Tuning a nanobody against the UPF0201 protein AKJ45_00070

An aspartate on a helix of the target sits at the focus of this site, with arginines and aromatic rings from the binder gathered around it. The target is the UPF0201 protein AKJ45_00070 from candidate division MSBL1, possibly just one domain of it, and the binder is a nanobody. Every structure and outcome here is a computed prediction, with no binding assay behind it.

Target sequence: MRIEVRAKVHHTEDPDKIKDVIRKIFPNMNIGLEEDSVMGRNSSLDSLEQLKNKLRLQAIRDSARSVMLEGRKNNSLSFMLNRQAATVGKISFSNGETALGPIIVTIESENLDRVVDYLAPSTRGK

Starting nanobody: QVQLVESGGGLVQAGGSLRLSCAASGFTSKVWRMEWYRQAPGKEREGVARIYTIGHGTRYADSVKGRFTISRDNAKNTVYLQMNSLKPEDTAVYYCNVRVQDSDFVEEQYWGQGTQVTVSA

Predicted structure:
């Protein structure tokens, strides 16, 4: 399994502040600078635990599940998070049309259904 | 192995200029942040200027903004601090700080020995 988080650094931005924003959602991820972006990498579902908890507490697991299922391609899934919501520790999915761009999350796995079920289990029948 | 060599300090009159250099060598990890700090007698060390190796990111302490300019030369792996309109309160030892990261984004930082800047009235 491979997990990657990326946010582009624009010339008016502080890379250290972008690292801090990403750490609010992904606290156990090693975060560095690569090319023109802040990057986070990890190989374990444990690095997604805070995201899972926030989706539950915000009661948005059904919408998150739909976004993640739509973001699948081959052995990869991707989705985009709103950066401004992330600054206050909130999850809001983005279509990438914001001025500063999104936080892009990419997950490669041989079992993407397990990843989706971990992050956003179906609430139907409960 | 890792060496930070600072130069360009000295004695200058108020209103004058100095250019500090910090030549960095011996790193096997990627340099991603370079900084100048200063420490005046009896005071805590404070950040003066910062430059990142990506984007156009520079940051300055309010006390030096508009007077000091940080720049770097990637080919020489050297960071510069151009100090203009110097004031007696700029008198301090100026230190170079370099932050590196490896391919796993594990970070380390290194400090230079410092160079004295003295600004007379």
């Amino acid at each position: 399994m491979r997990i990657e988080v990326r946010a582009k650094v624009h010339h008016t931005e502080d890379p250290d502040k972008i690292k801090d924003v990403i750490r609010k959602i992904f606290p156990n991820m090693n975060i560095g600078l690569e090319e023109d972006s802040v990057m986070g990498r990890n190989s374990s579902l444990d690095s997604l635990e805070q995201l899972k908890n926030k989706l539950r507490l915000q009661a948005i697991r059904d919408s998150a599940r739909s976004v993640m299922l739509e973001g699948r391609k081959n052995n990869s899934l991707s989705f985009m998070l709103n950066r401004q919501a992330a600054t206050v520790g909130k999850i809001s999915f983005s279509n990438g049309e914001t001025a500063l761009g999104p936080i892009i999350v990419t997950i490669e796995s041989e079992n993407l259904d397990r990843v989706v079920d971990y992050l956003a289990p179906s609430t139907r029948g409960k | 192995q890792v060496q930070l060599v600072e130069s360009g300090g000295g004695l200058v009159q108020a209103g004058g200029s100095l250019r500090l250099s910090c030549a960095a060598s011996g790193f096997t990890s990627k340099v991603w942040r370079m900084e100048w700090y200063r420490q005046a007698p009896g005071k805590e060390r404070e950040g003066v200027a910062r430059i990142y190796t990506i984007g156009h990111g520079t940051r300055y302490a309010d006390s030096v903004k508009g007077r000091f300019t940080i720049s770097r030369d990637n080919a020489k792996n050297t960071v510069y601090l151009q100090m203009n309109s110097l004031k007696p309160e700029d008198t301090a030892v100026y230190y170079c700080n370099v932050r590196v990261q490896d391919s796993d984004f594990v970070e380390e930082q290194y400090w230079g020995q410092g160079t004295q800047v003295t600004v007379s009235a």

Residues are numbered sequentially along each chain, without an antibody numbering scheme. The aspartate is the target's D16. It forms salt bridges with the binder's R33 and R50, while the binder's W32 and Y52 rest against it and R59 pairs with the target's nearby D14. CDR3 lies along the adjoining strands, which carry the target's N30 to E34, M39 and R41. Each round mutates the best design so far, the parent, and is judged against it.

Round 1 makes F105V in CDR3, where the phenylalanine lies across the target's N30, I31, G32, M39 and R41. The mutation is predicted to be severely damaging, and no reliable bound arrangement emerges. Glycine has no side chain, so G32 probably leaves a shallow floor that a ring can cover and a short, branched valine cannot.

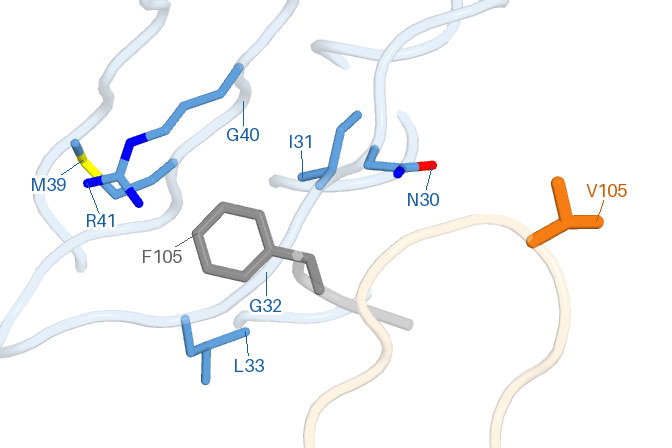
F105V overlaid on the parent's pose near target N30, G32, M39 and R41, with the old side chain gray, the new one orange and target residues blue. Each close-up shows one of several predicted models, with close polar atoms joined by dashes; only those that persist from model to model count as bonds in the text.

Round 2 tries T53I in CDR2, at a threonine with no lasting contact to the target. This is predicted to be advantageous, and it becomes the parent. The isoleucine makes no lasting contact either, and the binder's neighbouring I54 loses touch with the target's E35 and D36. The contacts do not explain the gain, though a shift in how the loop sits is possible.

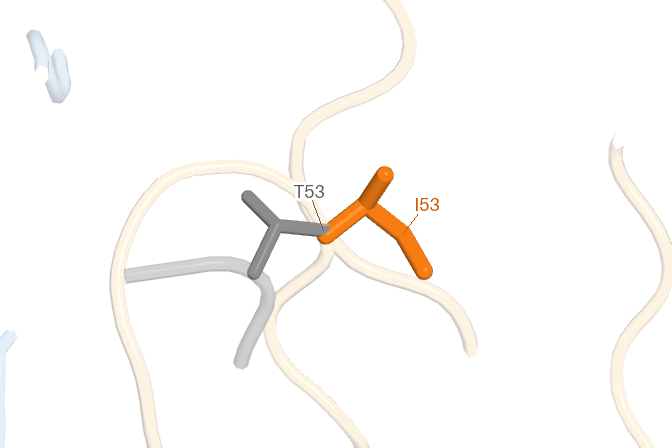
T53I, with no target residue close enough to draw.

In round 3 the mutation is Q101W, at a CDR3 glutamine that hydrogen bonds to the backbone of the target's L33. The prediction is that it is highly damaging, leaving no dependable model of the complex. Tryptophan likely cannot reproduce that bond, and its rigid bulk may be hard to fit so close to the strand.

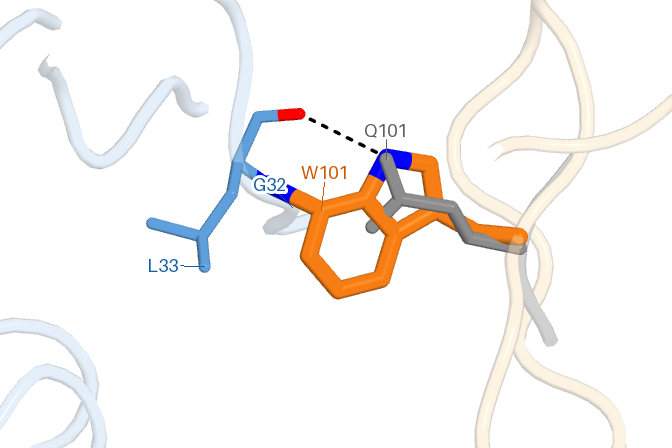
Q101W beside target G32 and L33.

Round 4 combines D104L and F105L. The binder's D104 makes a backbone hydrogen bond to the target's N30, and F105 covers the patch around G32. Together they are predicted to be damaging. The backbone bond survives, and L105 reaches the same patch plus the target's E34 and G40, while the binder's I54 and Q101 pick up target E35 and G32, respectively. Touching more residues need not mean fitting better. Leucine may match this surface less well than a flat ring, but the change at 104 could share the blame.

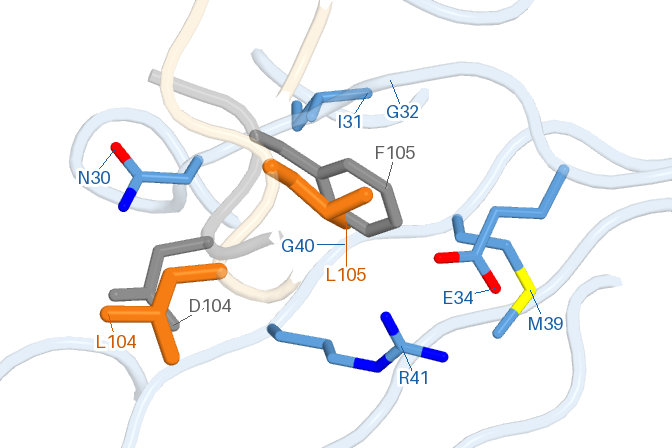
D104L and F105L by target N30, G32, E34, M39 and R41.

Round 5 shortens a CDR2 side chain with I54V, where the isoleucine rests on the target's L33 and E34. The valine is predicted to be damaging. It holds L33 but loses E34, and the binder's H56 moves from the target's H11 to V9 and P15. Isoleucine's extra carbon seems to supply useful reach.

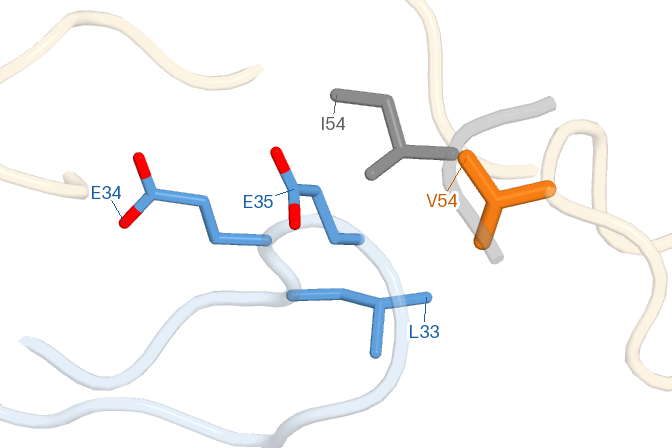
I54V next to target L33, E34 and E35.

Round 6 pairs F105N with V106H, replacing the ring over the G32 patch and a valine that only grazes the target's N30. A strongly damaging effect is predicted, with no trustworthy placement of the binder. A small polar residue in place of the ring is the likelier cause, given round 1, although the histidine is not tested alone.

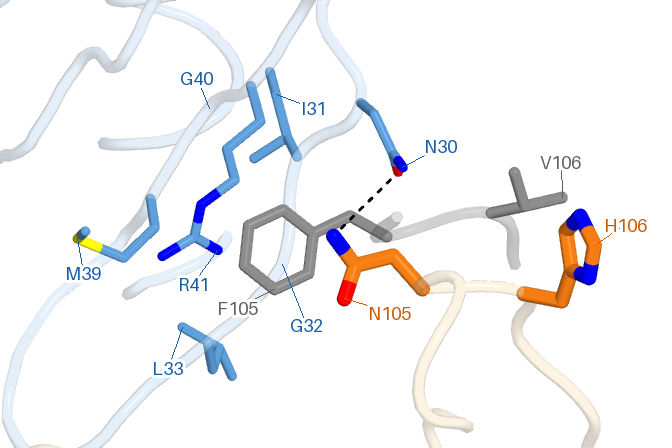
F105N and V106H near target N30, I31, G32, M39 and R41.

Round 7 makes F105Y, adding a hydroxyl to the ring that spans the target's N30 to G32, M39 and R41. It is predicted to be advantageous and joins T53I in the parent. Tyrosine keeps all of that packing and also rests on and hydrogen bonds to the target's E34, while the binder's H56 lets go of H11. The likely benefit is a polar partner for the acid at the rim of the patch, gained without giving up the ring.

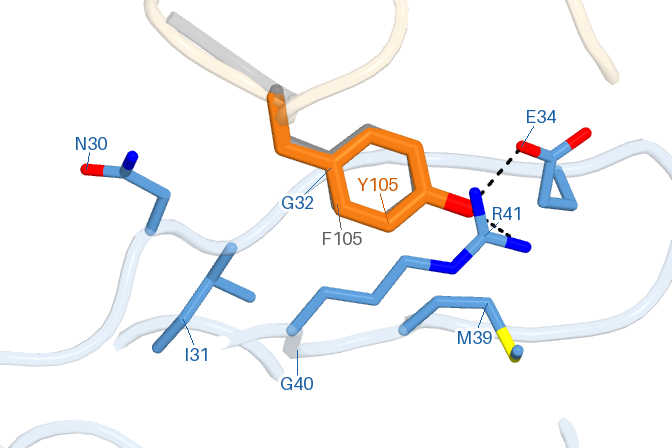
F105Y among target N30, I31, G32, E34, M39 and R41.

Round 8 enlarges that side chain with Y105W, where tyrosine covers the patch and bonds to E34. Tryptophan is predicted to be damaging. It keeps the packing and a hydrogen bond to E34 and adds the target's G40, and the binder's K30 gains a salt bridge to E34. These contacts do not account for the loss; perhaps the larger ring fits less comfortably.

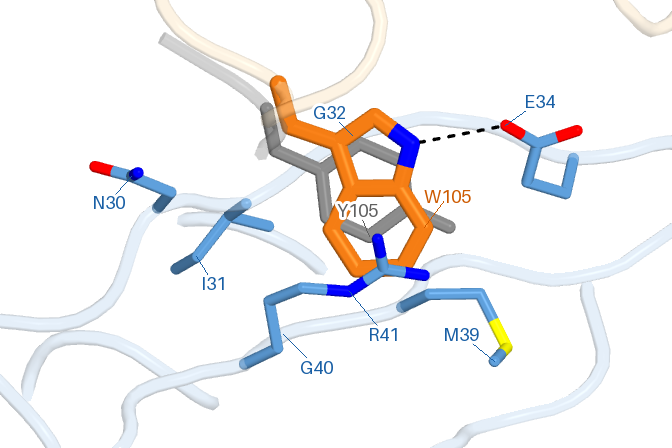
Y105W against target G32, E34, M39, G40 and R41.

In round 9, Y52F removes a hydroxyl in CDR2. This tyrosine hydrogen bonds to the target's D14 and D16 and leans on P15, D16 and L33. The change is predicted to be severely damaging, and the complex can no longer be modelled with confidence. Since the ring remains, the hydroxyl appears to be what matters, probably as a partner for carboxylates that are costly to bury without one.

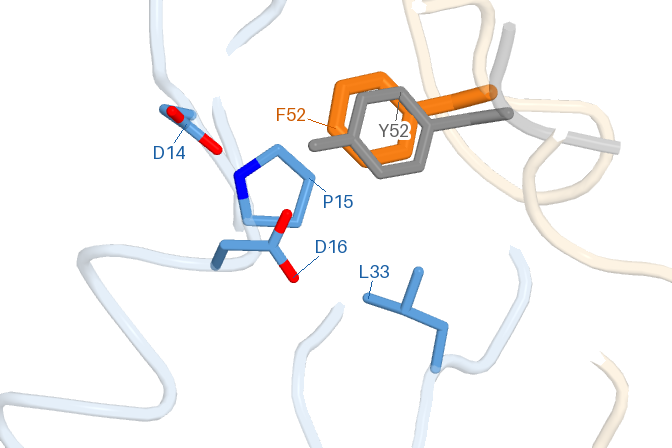
Y52F beside target D14, P15, D16 and L33.

Round 10 tries Y105Q, again at the ring that covers G32 and bonds to E34. Glutamine is predicted to be very damaging and yields no convincing complex. It can donate hydrogen bonds, but that ability seems of little use here without a broad surface for packing.

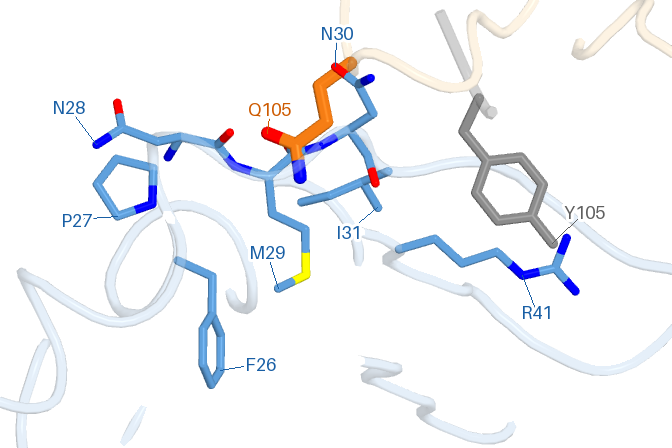
Y105Q overlaid on the parent's pose, with target F26 to I31 and R41 drawn.

Round 11 brings V100T and D104E together in CDR3. The valine has no persistent target contact, and the aspartate makes the backbone bond to the target's N30. The pair is predicted to be advantageous, and both pass into the parent. T100 still makes no persistent contact and E104 keeps the same bond, so the interface offers no explanation, and neither mutation can be credited separately.

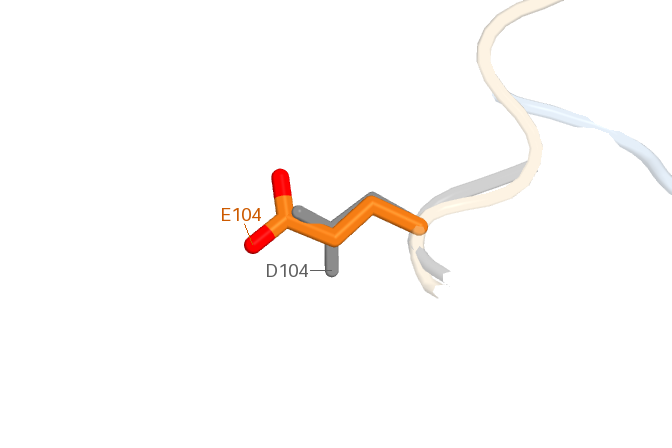
D104E, with no target residue near enough to be shown.

Round 12 makes S103Y and Y105F. The serine just brushes the target's R41, and the tyrosine holds the G32 patch and E34. The combination is predicted to be damaging. Y103 hardly engages R41 despite its size, F105 loses both the packing and the bond with E34, and the binder's W32 loses contact with the target's K19. Undoing round 7 is a plausible cause, though Y103 may contribute.

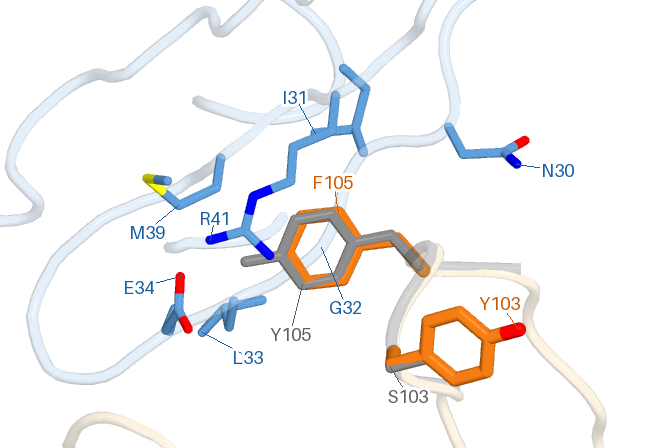
S103Y and Y105F near target N30, G32, E34, M39 and R41.

Round 13 couples G55S, at a CDR2 glycine in glancing contact with the target's E35, with Y105E at the ring over the strands. This is predicted to be heavily damaging, with no well-defined docking. Glutamate removes the ring and brings a negative charge near the target's E34, which could be enough; the serine's own effect is unknown.

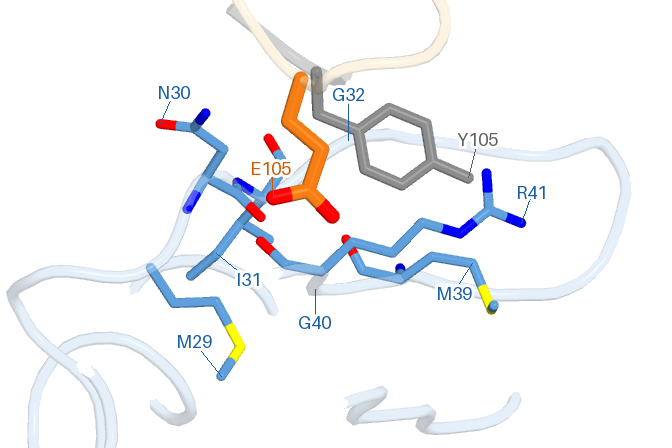
Y105E overlaid on the parent's pose near target N30, G32, M39 and R41.

Round 14 reverses a charge with E107R, at the CDR3 glutamate that forms a salt bridge with the target's K19. Arginine is predicted to be severely damaging, and the binder finds no reliable position. An attraction has presumably become a repulsion, on a helix that also carries the target's R23.

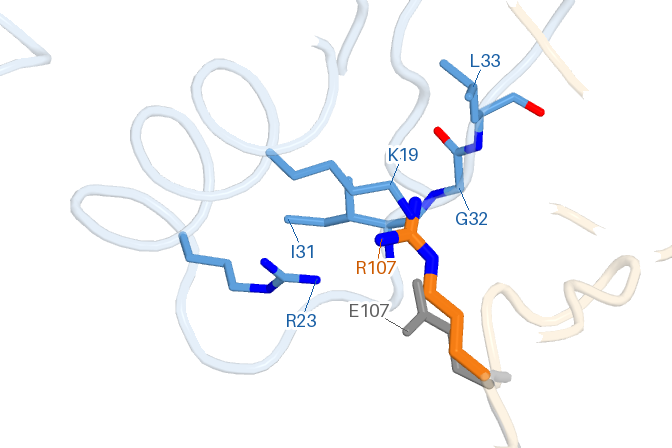
E107R overlaid on the parent's pose by target K19, R23 and I31 to L33.

Round 15 is S103T, at the serine that skims the target's R41. It is predicted to be tolerated, with essentially no change, and the parent stays. Threonine is just as marginal a contact, so its methyl group probably has little to gain or disturb.

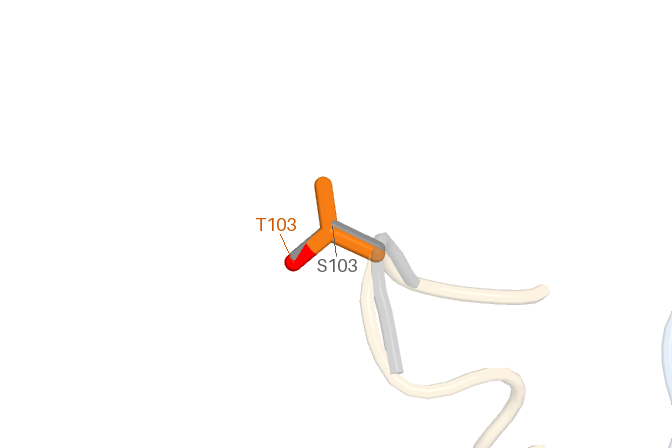
S103T, with no target residue within drawing distance.

Round 16 makes E104N, at the glutamate that has the backbone bond to the target's N30. This too is predicted to be tolerated, about level with the parent, which is retained. Asparagine preserves the bond, as aspartate and leucine did, suggesting that this contact depends on the main chain and needs no charge.

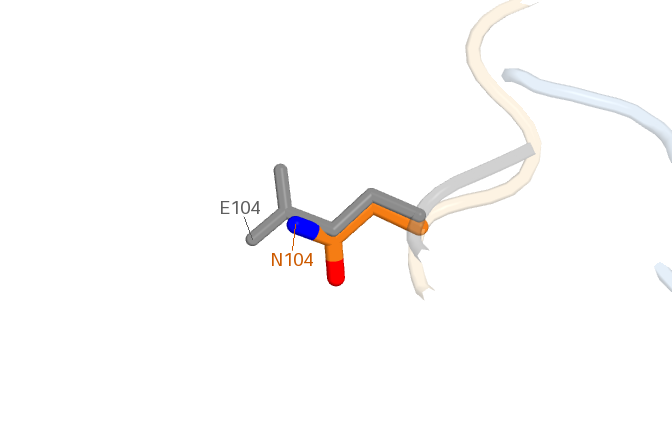
E104N, shown without target residues because none is close enough.

Round 17 combines E104D and Y105F, at the residues that bond to the target's N30 and E34, respectively. The two reversions are predicted to be damaging. D104 keeps its backbone bond, while F105 again gives up E34. The missing hydroxyl fits rounds 7 and 12, but a cost from the aspartate cannot be excluded.

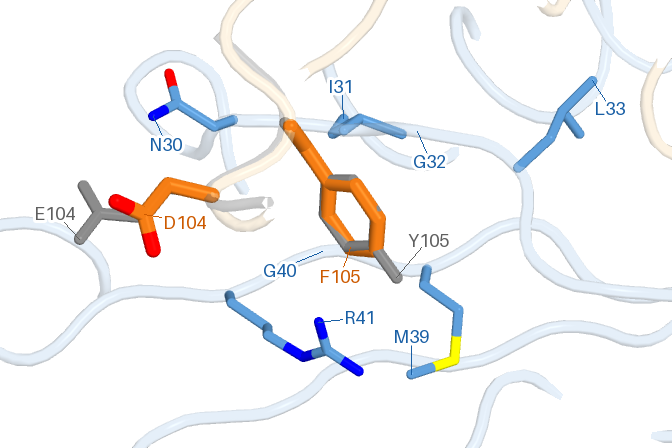
E104D and Y105F near target N30, I31, G32, M39 and R41.

The best design overall is the one from round 11, carrying T53I, V100T, D104E and F105Y. It is predicted to be far better than the starting nanobody, and its modelled interface is moderately confident.

Final nanobody: QVQLVESGGGLVQAGGSLRLSCAASGFTSKVWRMEWYRQAPGKEREGVARIYIIGHGTRYADSVKGRFTISRDNAKNTVYLQMNSLKPEDTAVYYCNVRTQDSEYVEEQYWGQGTQVTVSA

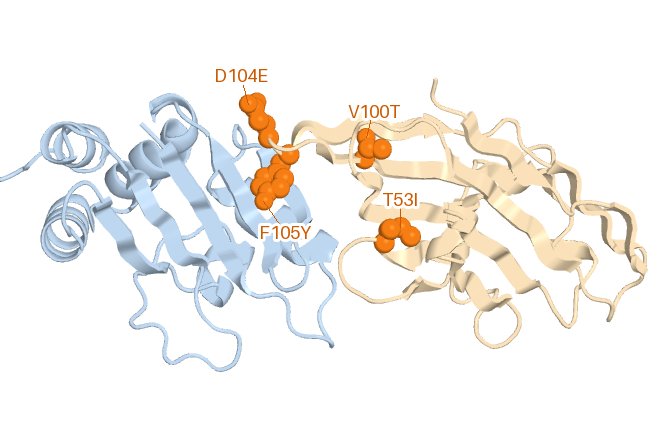
The whole final complex, with the target pale blue, the binder pale orange and the side chains that differ from the start as orange spheres.

The predictions favor a binder that meets this target's charges and covers its strands. At the acidic D14 and D16, they favor tyrosine at binder position 52 with its hydroxyl intact; the binder's W32, R33, R50 and R59 also engage this region, but are never varied. The target's K19 suits an acid at 107. Along L33, the models prefer isoleucine to valine at 54, and glutamine, with its bond to the target's backbone, to tryptophan at 101. The patch around G32 is best served by tyrosine at 105, whose ring covers it while also bonding to E34; phenylalanine and tryptophan do less well.

Position 104 keeps its backbone bond with varied side chains, and 103 accepts serine or threonine. Isoleucine at 53, and threonine at 100 together with glutamate at 104, are favored for reasons the contacts do not reveal. What the predictions most strongly discourage is a small or non-aromatic polar residue at 105, loss of the hydroxyl at 52, a bulky ring at 101 and a positive charge facing K19.